The target is a YbjN domain-containing protein from Oscillibacter sp.

Target sequence: MSGRFRFLDDPDGAAELAALLEDSGVPYKRSGSRFELLFTKQGRTWRTVCDCEGIRVLIYGIHPQPVSDSTAALAVCSDVNRQMVRGACFLAQGRIVCRTSAELSEPLTAREILAQALEYNAAVLSNFWEALAAGASGSGPFNSIPSG

Starting minibinder sequence: SIFDKLNKEERKIFIEAMRILYEEFFEETKELDDDEAWEKLKKYVKKNDLYYAVESFLKFGSDAFGKLLKN

This is the structural model for those sequences.
């Protein structure tokens, strides 16, 4: 016998995300439980994809610098990951991707938890923007000058 | 249409931003001038349902997209 012993159903991540984006005026495309949008911060714009399943929302910020040096890109991901409180950066489809998540287990705080996860994703991308770009392109510190 | 809301300078900025954000669009347009690239951009947006990107540009403006042109 389910239903009547619960005062609040678990939040639906897709419904909460849609409501948050509509209330915030952020343009997006929704295909079922998948959302696509552009984040902008300090003149930087990048693609963000969110995948929702029940109470879980996975947020993928995609750095626009193409990866041309996978070893350097992995090294910068490792460095950024050591500094992240939660989530991770990794390589996917030729880009560095920052993944964070929200688990909406508390109906009354669901919207705030989701907004914080989105903002944290954006903060990682924006705070590490130049380092991620340099790692992806292989333009970080490199001693390429031959020694005699 | 929504594309008519962008002036000529905004179109140039948005074309370059879309080249940076979408690799396929870059590959399709890298040898095209602004007028040709604009026509390709409109088709690319329609084909891939990317109207939210046009809306984002209109809402947040060319300043929000400006640093992409420095890459």
């Amino acid at each position: 016998m389910s239903g009547r012993f619960r005062f609040l159903d678990d939040p639906d991540g897709a419904a909460e995300l849609a409501a948050l984006l509509e209330d915030s005026g952020v343009p997006y495309k929704r295909s079922g439980s998948r959302f696509e949008l552009l984040f902008t911060k300090q003149g930087r714009t990048w693609r963000t994809v969110c995948d929702c399943e029940g109470i879980r929302v996975l947020i993928y910020g995609i750095h626009p610098q193409p990866v041309s040096d996978s070893t350097a890109a992995l090294a910068v991901c490792s460095d950024v990951n050591r500094q992240m409180v939660r989530g991770a950066c990794f390589l996917a489809q030729g880009r560095i991707v920052c993944r964070t998540s929200a688990e909406l287990s508390e109906p009354l705080t669901a919207r705030e938890i989701l907004a914080q996860a989105l903002e944290y994703n954006a903060a990682v991308l924006s705070n590490f923007w130049e380092a991620l770009a340099a790692g992806a392109s292989g333009s970080g510190p490199f001693n390429s000058i031959p020694s005699g | 249409s929504i594309f008519d809301k962008l002036n000529k300078e905004e179109r140039k900025i948005f074309i370059e931003a879309m080249r940076i954000l979408y690799e396929e669009f870059f590959e399709e347009t890298k040898e095209l001038d602004d007028d040709e690239a604009w026509e390709k951009l409109k088709k690319y947006v329609k084909k891939n349902d990317l109207y939210y990107a046009v809306e984002s540009f209109l809402k947040f403006g060319s300043d929000a997209f400006g640093k992409l042109l420095k890459n």

All structures and changes in binding described here are computed predictions, not measurements.

Is the binder with L21Q and Y22F predicted to be stronger or weaker than the starting design, the initial reference? Weaker, so neither change is kept. Binder L21, in helix 1, lies against target L38, T45, W46 and R47. Glutamine hydrogen-bonds to the backbone of target T45 and R47 but keeps only the packing on R47, and binder Y52 loses target L38. Loop position 22 meets target R47 with either ring. The new bonds probably fail to repay the lost nonpolar contact, though Y22F may contribute.

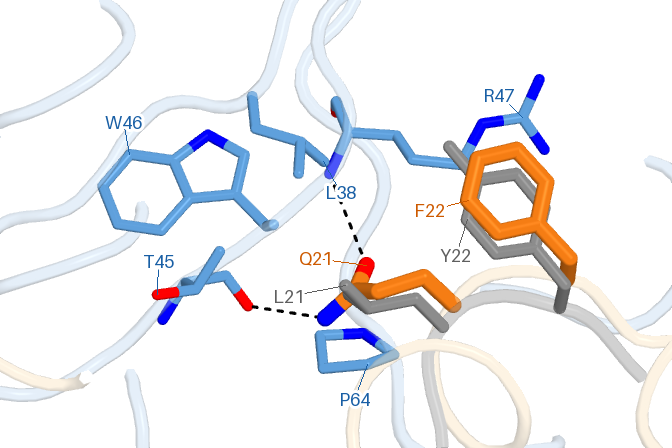
L21Q and Y22F, with old side chains gray, new ones orange, and target L38, T45, W46 and R47 blue. These views use one predicted model apiece and draw its polar contacts as dashes; a bond that most other predictions lack is treated as absent in the text.

Might L21S with K67T be expected to bind more poorly? Yes, far more poorly than the reference. No reliable pose emerges. Serine is probably too small and polar to replace leucine against target L38 and W46. Binder K67, in helix 5, touches target G43 and shares a backbone hydrogen bond with it, so that change could also matter.

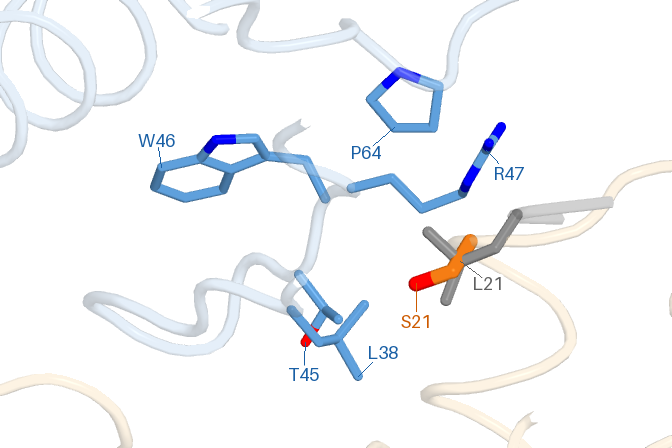
L21S beside target L38, T45, W46 and R47.

Should a binder carrying E23S, D49F and F65S bind worse than the reference? Yes, it is predicted to bind far worse. The pose shifts, and binder position 65 in helix 5 leaves target L38 and T45 for K41. In helix 2, the salt bridge from E23 to target R95 becomes a hydrogen bond, while loop residue F49 only grazes target K29. Binder L68 and L69 find new partners, but L21 loses target R47, K67 loses packing on target G43, and L68 loses target T45. The F65 ring may help hold the original pose.

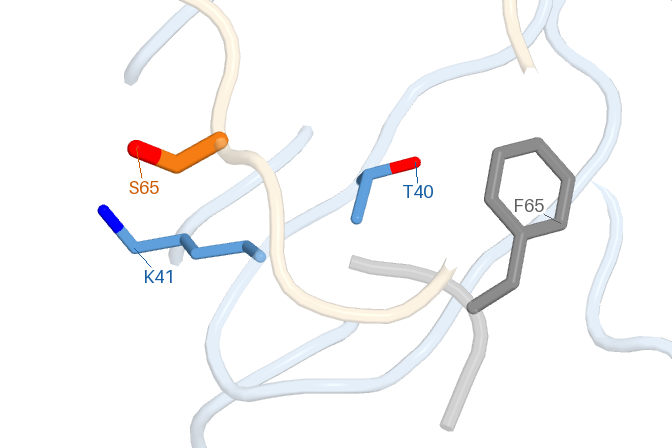
F65S near target T40 and K41, with the old binder laid onto the new pose.

Do Y52M and K67H weaken or strengthen the predicted association? They weaken it greatly. In the reference, Y52 in helix 4 spreads across target P27, Y28, K29, E36, L37 and L38. The variant cannot be placed with confidence. Flexible methionine may cover this patch less well than a flat ring, although the histidine replacing lysine beside target G43 could share the blame.

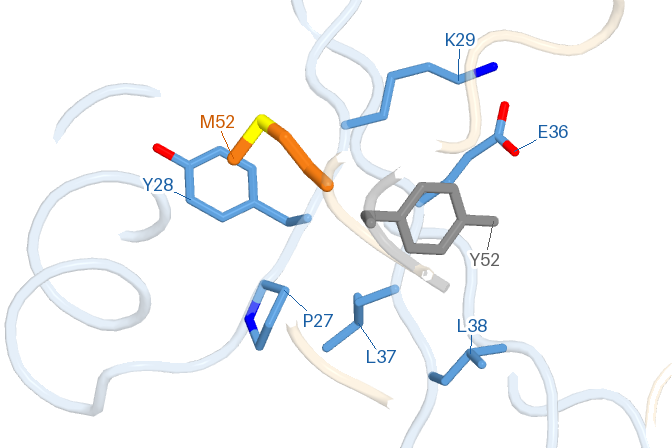
Y52M overlaid on the reference pose, near target P27 to K29 and E36 to L38.

Do L21F, Y52W and K67Q leave the predicted affinity intact? No, it drops sharply. Binder L21 and Y52 both contact target L38 in the reference, and both become bulkier, while position 67 loses its charge. Crowding is plausible, but there is no dependable pose to confirm it.

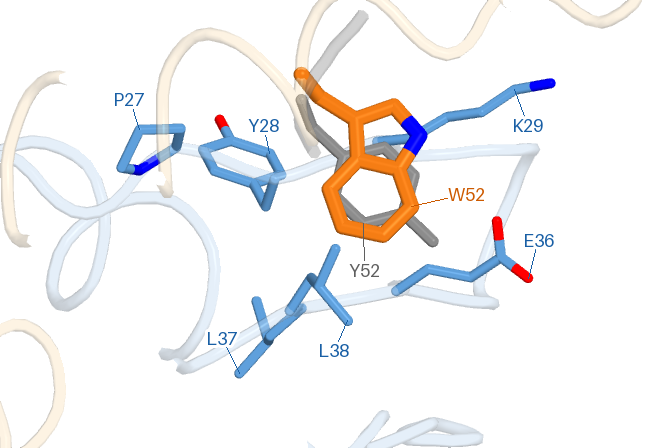
Y52W beside target P27 to K29 and E36 to L38.

Which better describes the Y52E and K67Y variant, a stronger or a weaker binder than the reference? A much weaker one, by prediction. Its position on the target is unresolved. Glutamate puts a charge where the binder's ring met target L38 and the acidic E36, which could cost packing and add repulsion. The effect of K67Y cannot be separated.

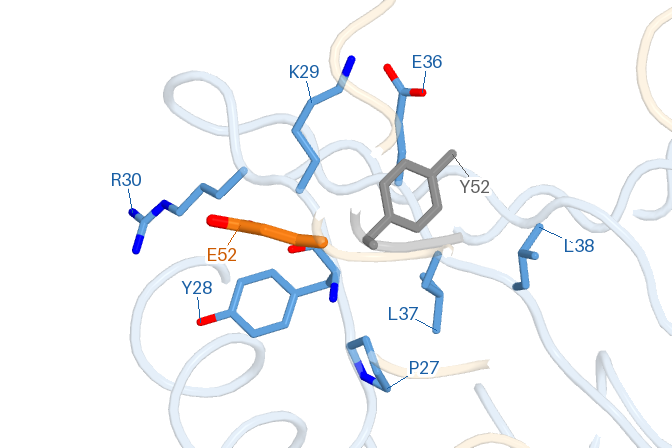
Y52E overlaid on the reference pose, near target K29, R30, E36 and L38.

Is poorer binding expected from I20F with Y52R? Yes, far poorer. Binder I20 in helix 1 rests on target P64 in the reference, but neither new side chain can be located reliably. Arginine might seem a partner for target E36, yet it probably cannot reproduce the broad packing of the ring it replaces.

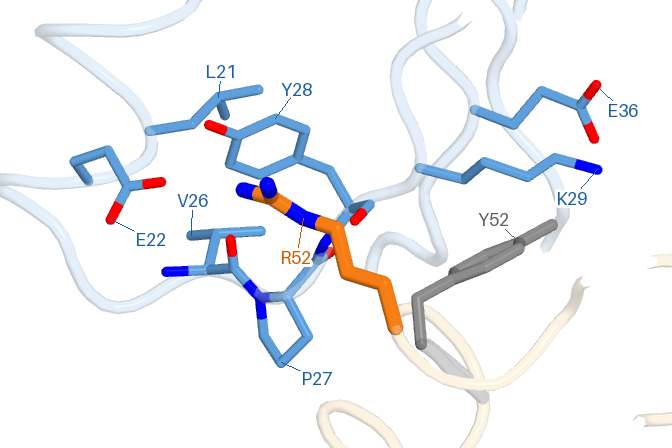
Y52R overlaid on the reference pose, near target E22, P27, Y28, K29 and E36.

Should D49G, Y52W and E55M together bind worse than the reference? Yes, the predicted loss is large. All the replaced residues contact one stretch of the target: binder D49 meets K29, binder E55 in helix 4 meets P27, and binder Y52 meets both. The variant has no convincing pose. A looser loop from glycine or a poor fit for tryptophan could be responsible.

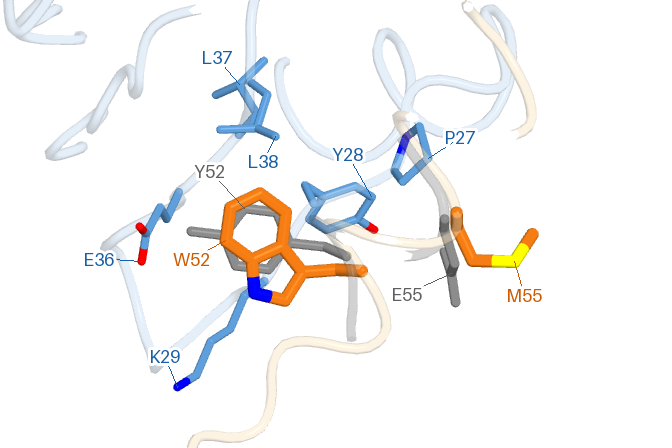
Y52W and E55M beside target P27, Y28, K29 and L38.

Does the pair E23D and Y52E strengthen or weaken the modelled association? It weakens it severely. The new contacts are uncertain. The shorter aspartate may struggle to reach target R95, but glutamate at binder position 52 has now fared badly with different partners, which points toward the missing ring.

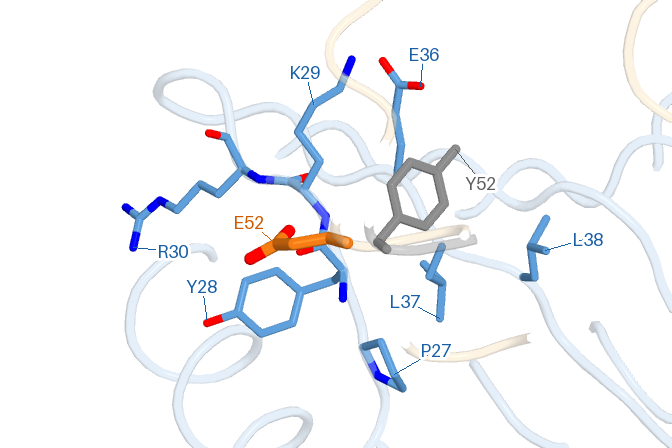
Y52E overlaid on the reference pose, near target P27 to R30 and E36 to L38.

Does computed affinity survive Y22Q, K59E and F60Y? No, it falls steeply. In the reference, Y22 lies on target R47, K59 in helix 4 hydrogen-bonds to the backbone of target G25, and F60 brushes target P27 and T40. Glutamate cannot donate a hydrogen bond as lysine does, which offers one explanation, but no trustworthy pose is available to check it.

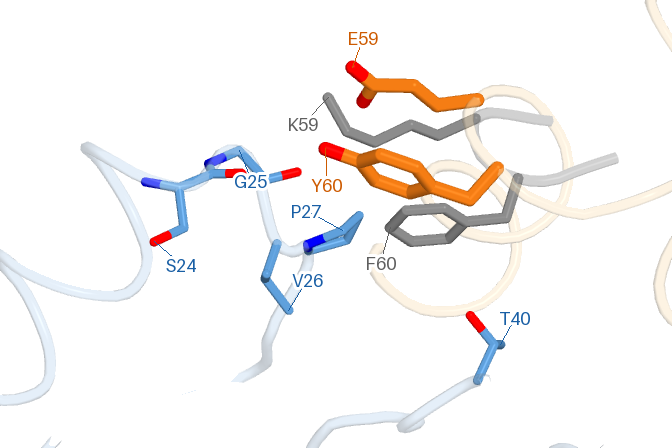
F60Y and K59E overlaid on the reference pose, near target G25, P27 and T40.

Do F65H and G66L make a stronger or a weaker predicted binder? A weaker one. Binder H65 gives up the packing on target L38 and T45 and only skims T40 and Q42. Next to it in helix 5, L66 finds no lasting contact, whereas glycine lightly touched target G43. Binder K59 also stops packing against target G25. The more polar histidine probably suits the L38 surface less well than phenylalanine.

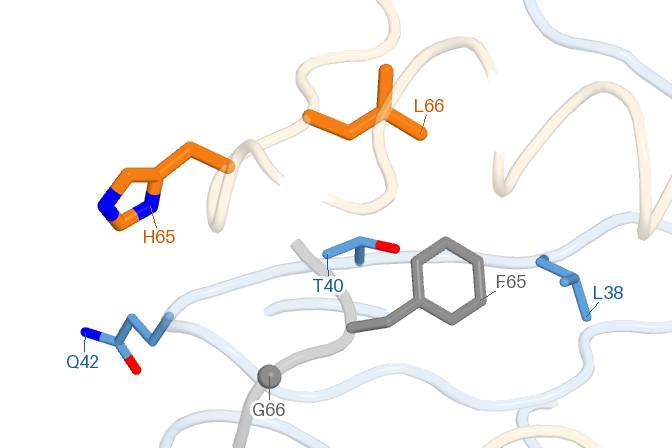
F65H and G66L near target L38, T40 and Q42, with the old binder laid onto the new pose.

Might D49E, D63L and F65L be expected to impair binding? Yes, severely. The binder finds no settled placement. Leucine keeps position 65 nonpolar, so ring shape may matter against target L38 and T45. However, the variant also lengthens the acid beside target K29 and removes a helix 5 charge near target G43, leaving the cause open.

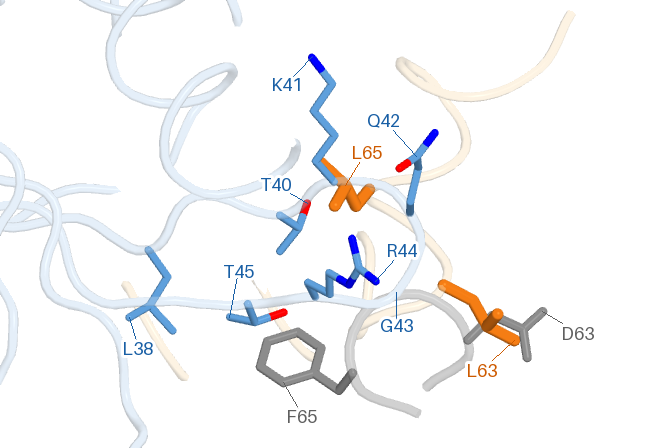
F65L and D63L overlaid on the reference pose, near target L38, T40, G43 and T45.

Should A53L with E55D bind worse than the reference? Yes, far worse binding is predicted. Both changes sit in helix 4, where A53 just reaches target L38 and E55 leans on target P27. Leucine may need more room than is available, and aspartate has less reach, but with the pose uncertain the contacts cannot settle it.

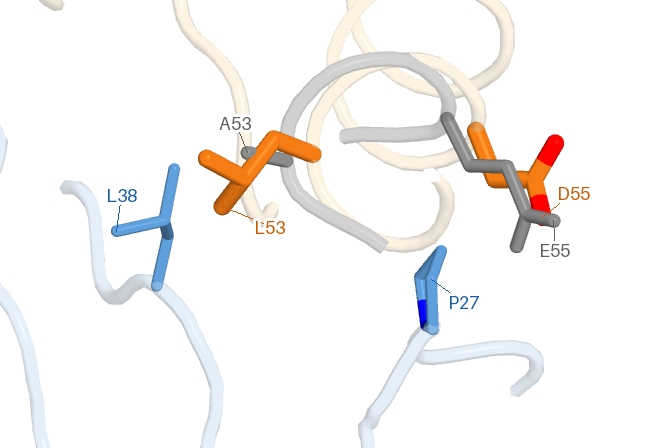
A53L and E55D beside target P27 and L38.

Do Y52K and L68Y weaken or strengthen the computed association? They weaken it greatly. No clear binding geometry remains. Lysine replaces the ring at binder position 52 with a flexible, charged chain. Binder L68 in helix 5 sits against target T45 and W129, where a larger tyrosine may also fit badly.

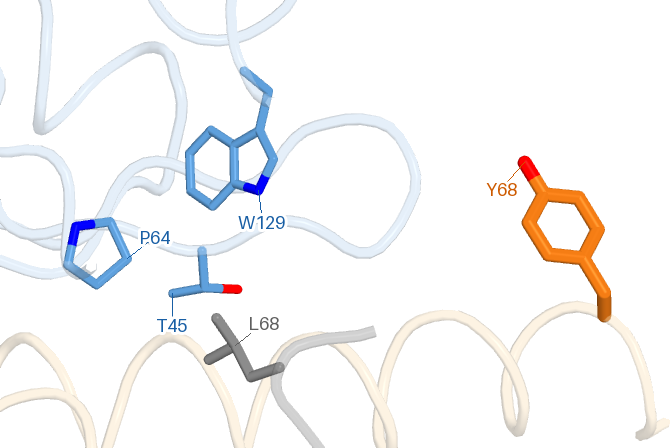
L68Y overlaid on the reference pose, near target T45, P64 and W129.

Does Y52W with F60I leave the expected affinity intact? No, it drops far below the reference, still the starting design. The pose is again unreliable. Binder F60 makes only light contact with target P27 and T40, and tryptophan at position 52 has accompanied a large loss in three steps. This suggests that its fused rings fit poorly, though it is never tested alone.

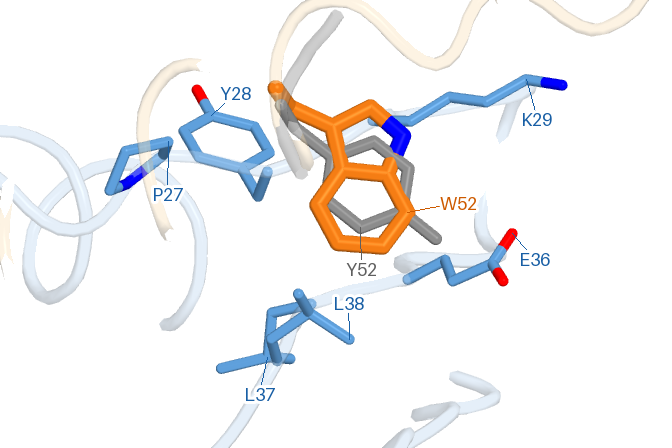
Y52W beside target P27 to K29 and E36 to L38.

Is the variant with Y52F, K67E and N71Q a stronger or a weaker binder than the reference? A stronger one, by prediction, and it becomes the reference with all three changes. Binder F52 keeps the tyrosine's packing partners, so the hydroxyl appears dispensable. E67 still touches target G43 but loses the backbone hydrogen bond. At the binder's C-terminus, the longer Q71 reaches target P64, where asparagine had no stable contact. Binder Y22 also gains a hydrogen bond to target E36. No single change can take the credit.

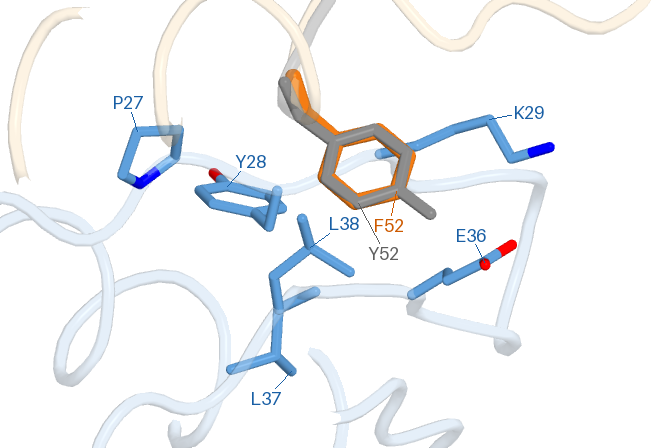
Y52F beside target P27 to K29 and E36 to L38.

Would adding N48E, L50V and A64E be expected to give poorer binding? Yes, far poorer, so they are discarded. In the reference, N48 in helix 3 and A64 in helix 5 make backbone hydrogen bonds to target K29 and T45 respectively, and L50 in helix 4 grazes target K29 and E36. The variant lacks a credible pose. Glutamates may be hard to accommodate where the chains approach so closely.

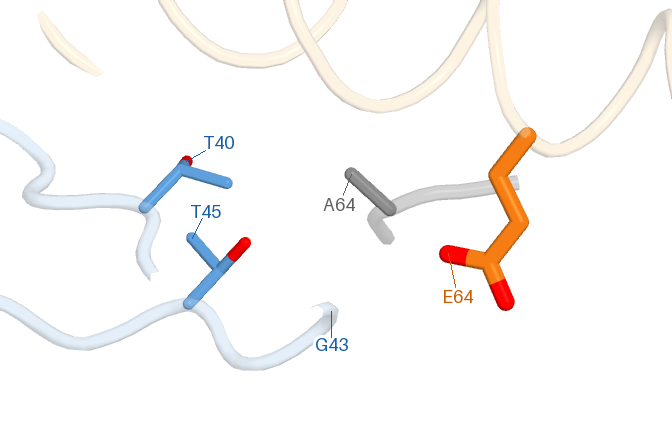
A64E overlaid on the reference pose, near target T40, G43 and T45.

Should L50F, F52H and E55I bind worse than the reference? Yes, predicted binding is much worse, and the reference stands. No firm pose is found. Histidine keeps a ring at binder position 52, but a smaller, more polar one that may cover target P27 and L38 poorly. The other helix 4 changes, near target K29 and P27, could disturb the same patch.

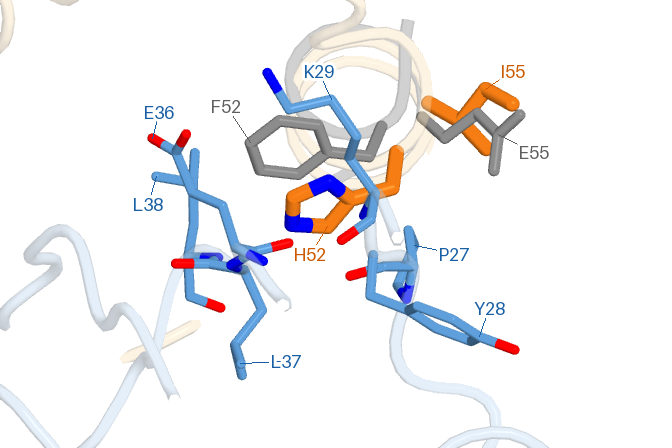
F52H and E55I overlaid on the reference pose, near target P27, K29, E36 and L38.

Do E23P and Q71I leave the predicted affinity unchanged? No, it rises greatly, and both changes are kept. Binder P23 trades the salt bridge with target R95 for packing against that residue. I71 retains target P64 and adds Q65, while binder F60 settles onto target T40. Extra nonpolar contact is a plausible cause, and proline may also stiffen the start of helix 2, but the two changes are not tested separately.

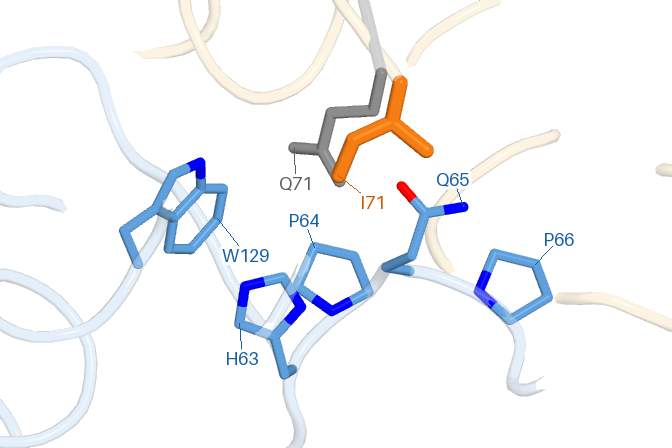
Q71I beside target H63, P64, Q65, P66 and W129.

This design is the best overall. It carries E23P, Y52F, K67E and N71I relative to the start, has a confidently modelled interface, and is predicted to bind far better.

Final sequence: SIFDKLNKEERKIFIEAMRILYPEFFEETKELDDDEAWEKLKKYVKKNDLYFAVESFLKFGSDAFGELLKI

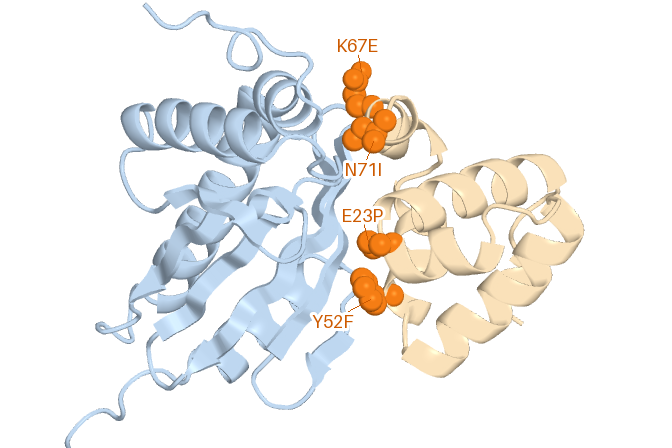
The final complex, with the target pale blue, the binder pale orange and side chains that differ from the start as orange spheres.

Against this target, the predictions favor closely fitted nonpolar side chains around target L38. That means leucine at binder position 21 against target L38, W46 and R47, phenylalanine at 65 against target L38 and T45, and phenylalanine or tyrosine at 52 across target P27 to K29 and E36 to L38. Beyond this core, they favor the pairing of binder P23 on target R95 with binder I71 on target P64 and Q65. The best design also hydrogen-bonds through Y22 to target E36 and K59 to target G25, with backbone bonds linking binder N48 to target K29 and helix 5 to target G43 and T45.

The predictions disfavor charged residues, methionine, histidine or tryptophan at binder position 52, polar or bulkier residues at 21, and serine, histidine or leucine at 65. Enlarging binder A53, A64 or G66 also accompanies predicted losses. Since every step combines changes, these preferences remain inferences, best supported at position 52.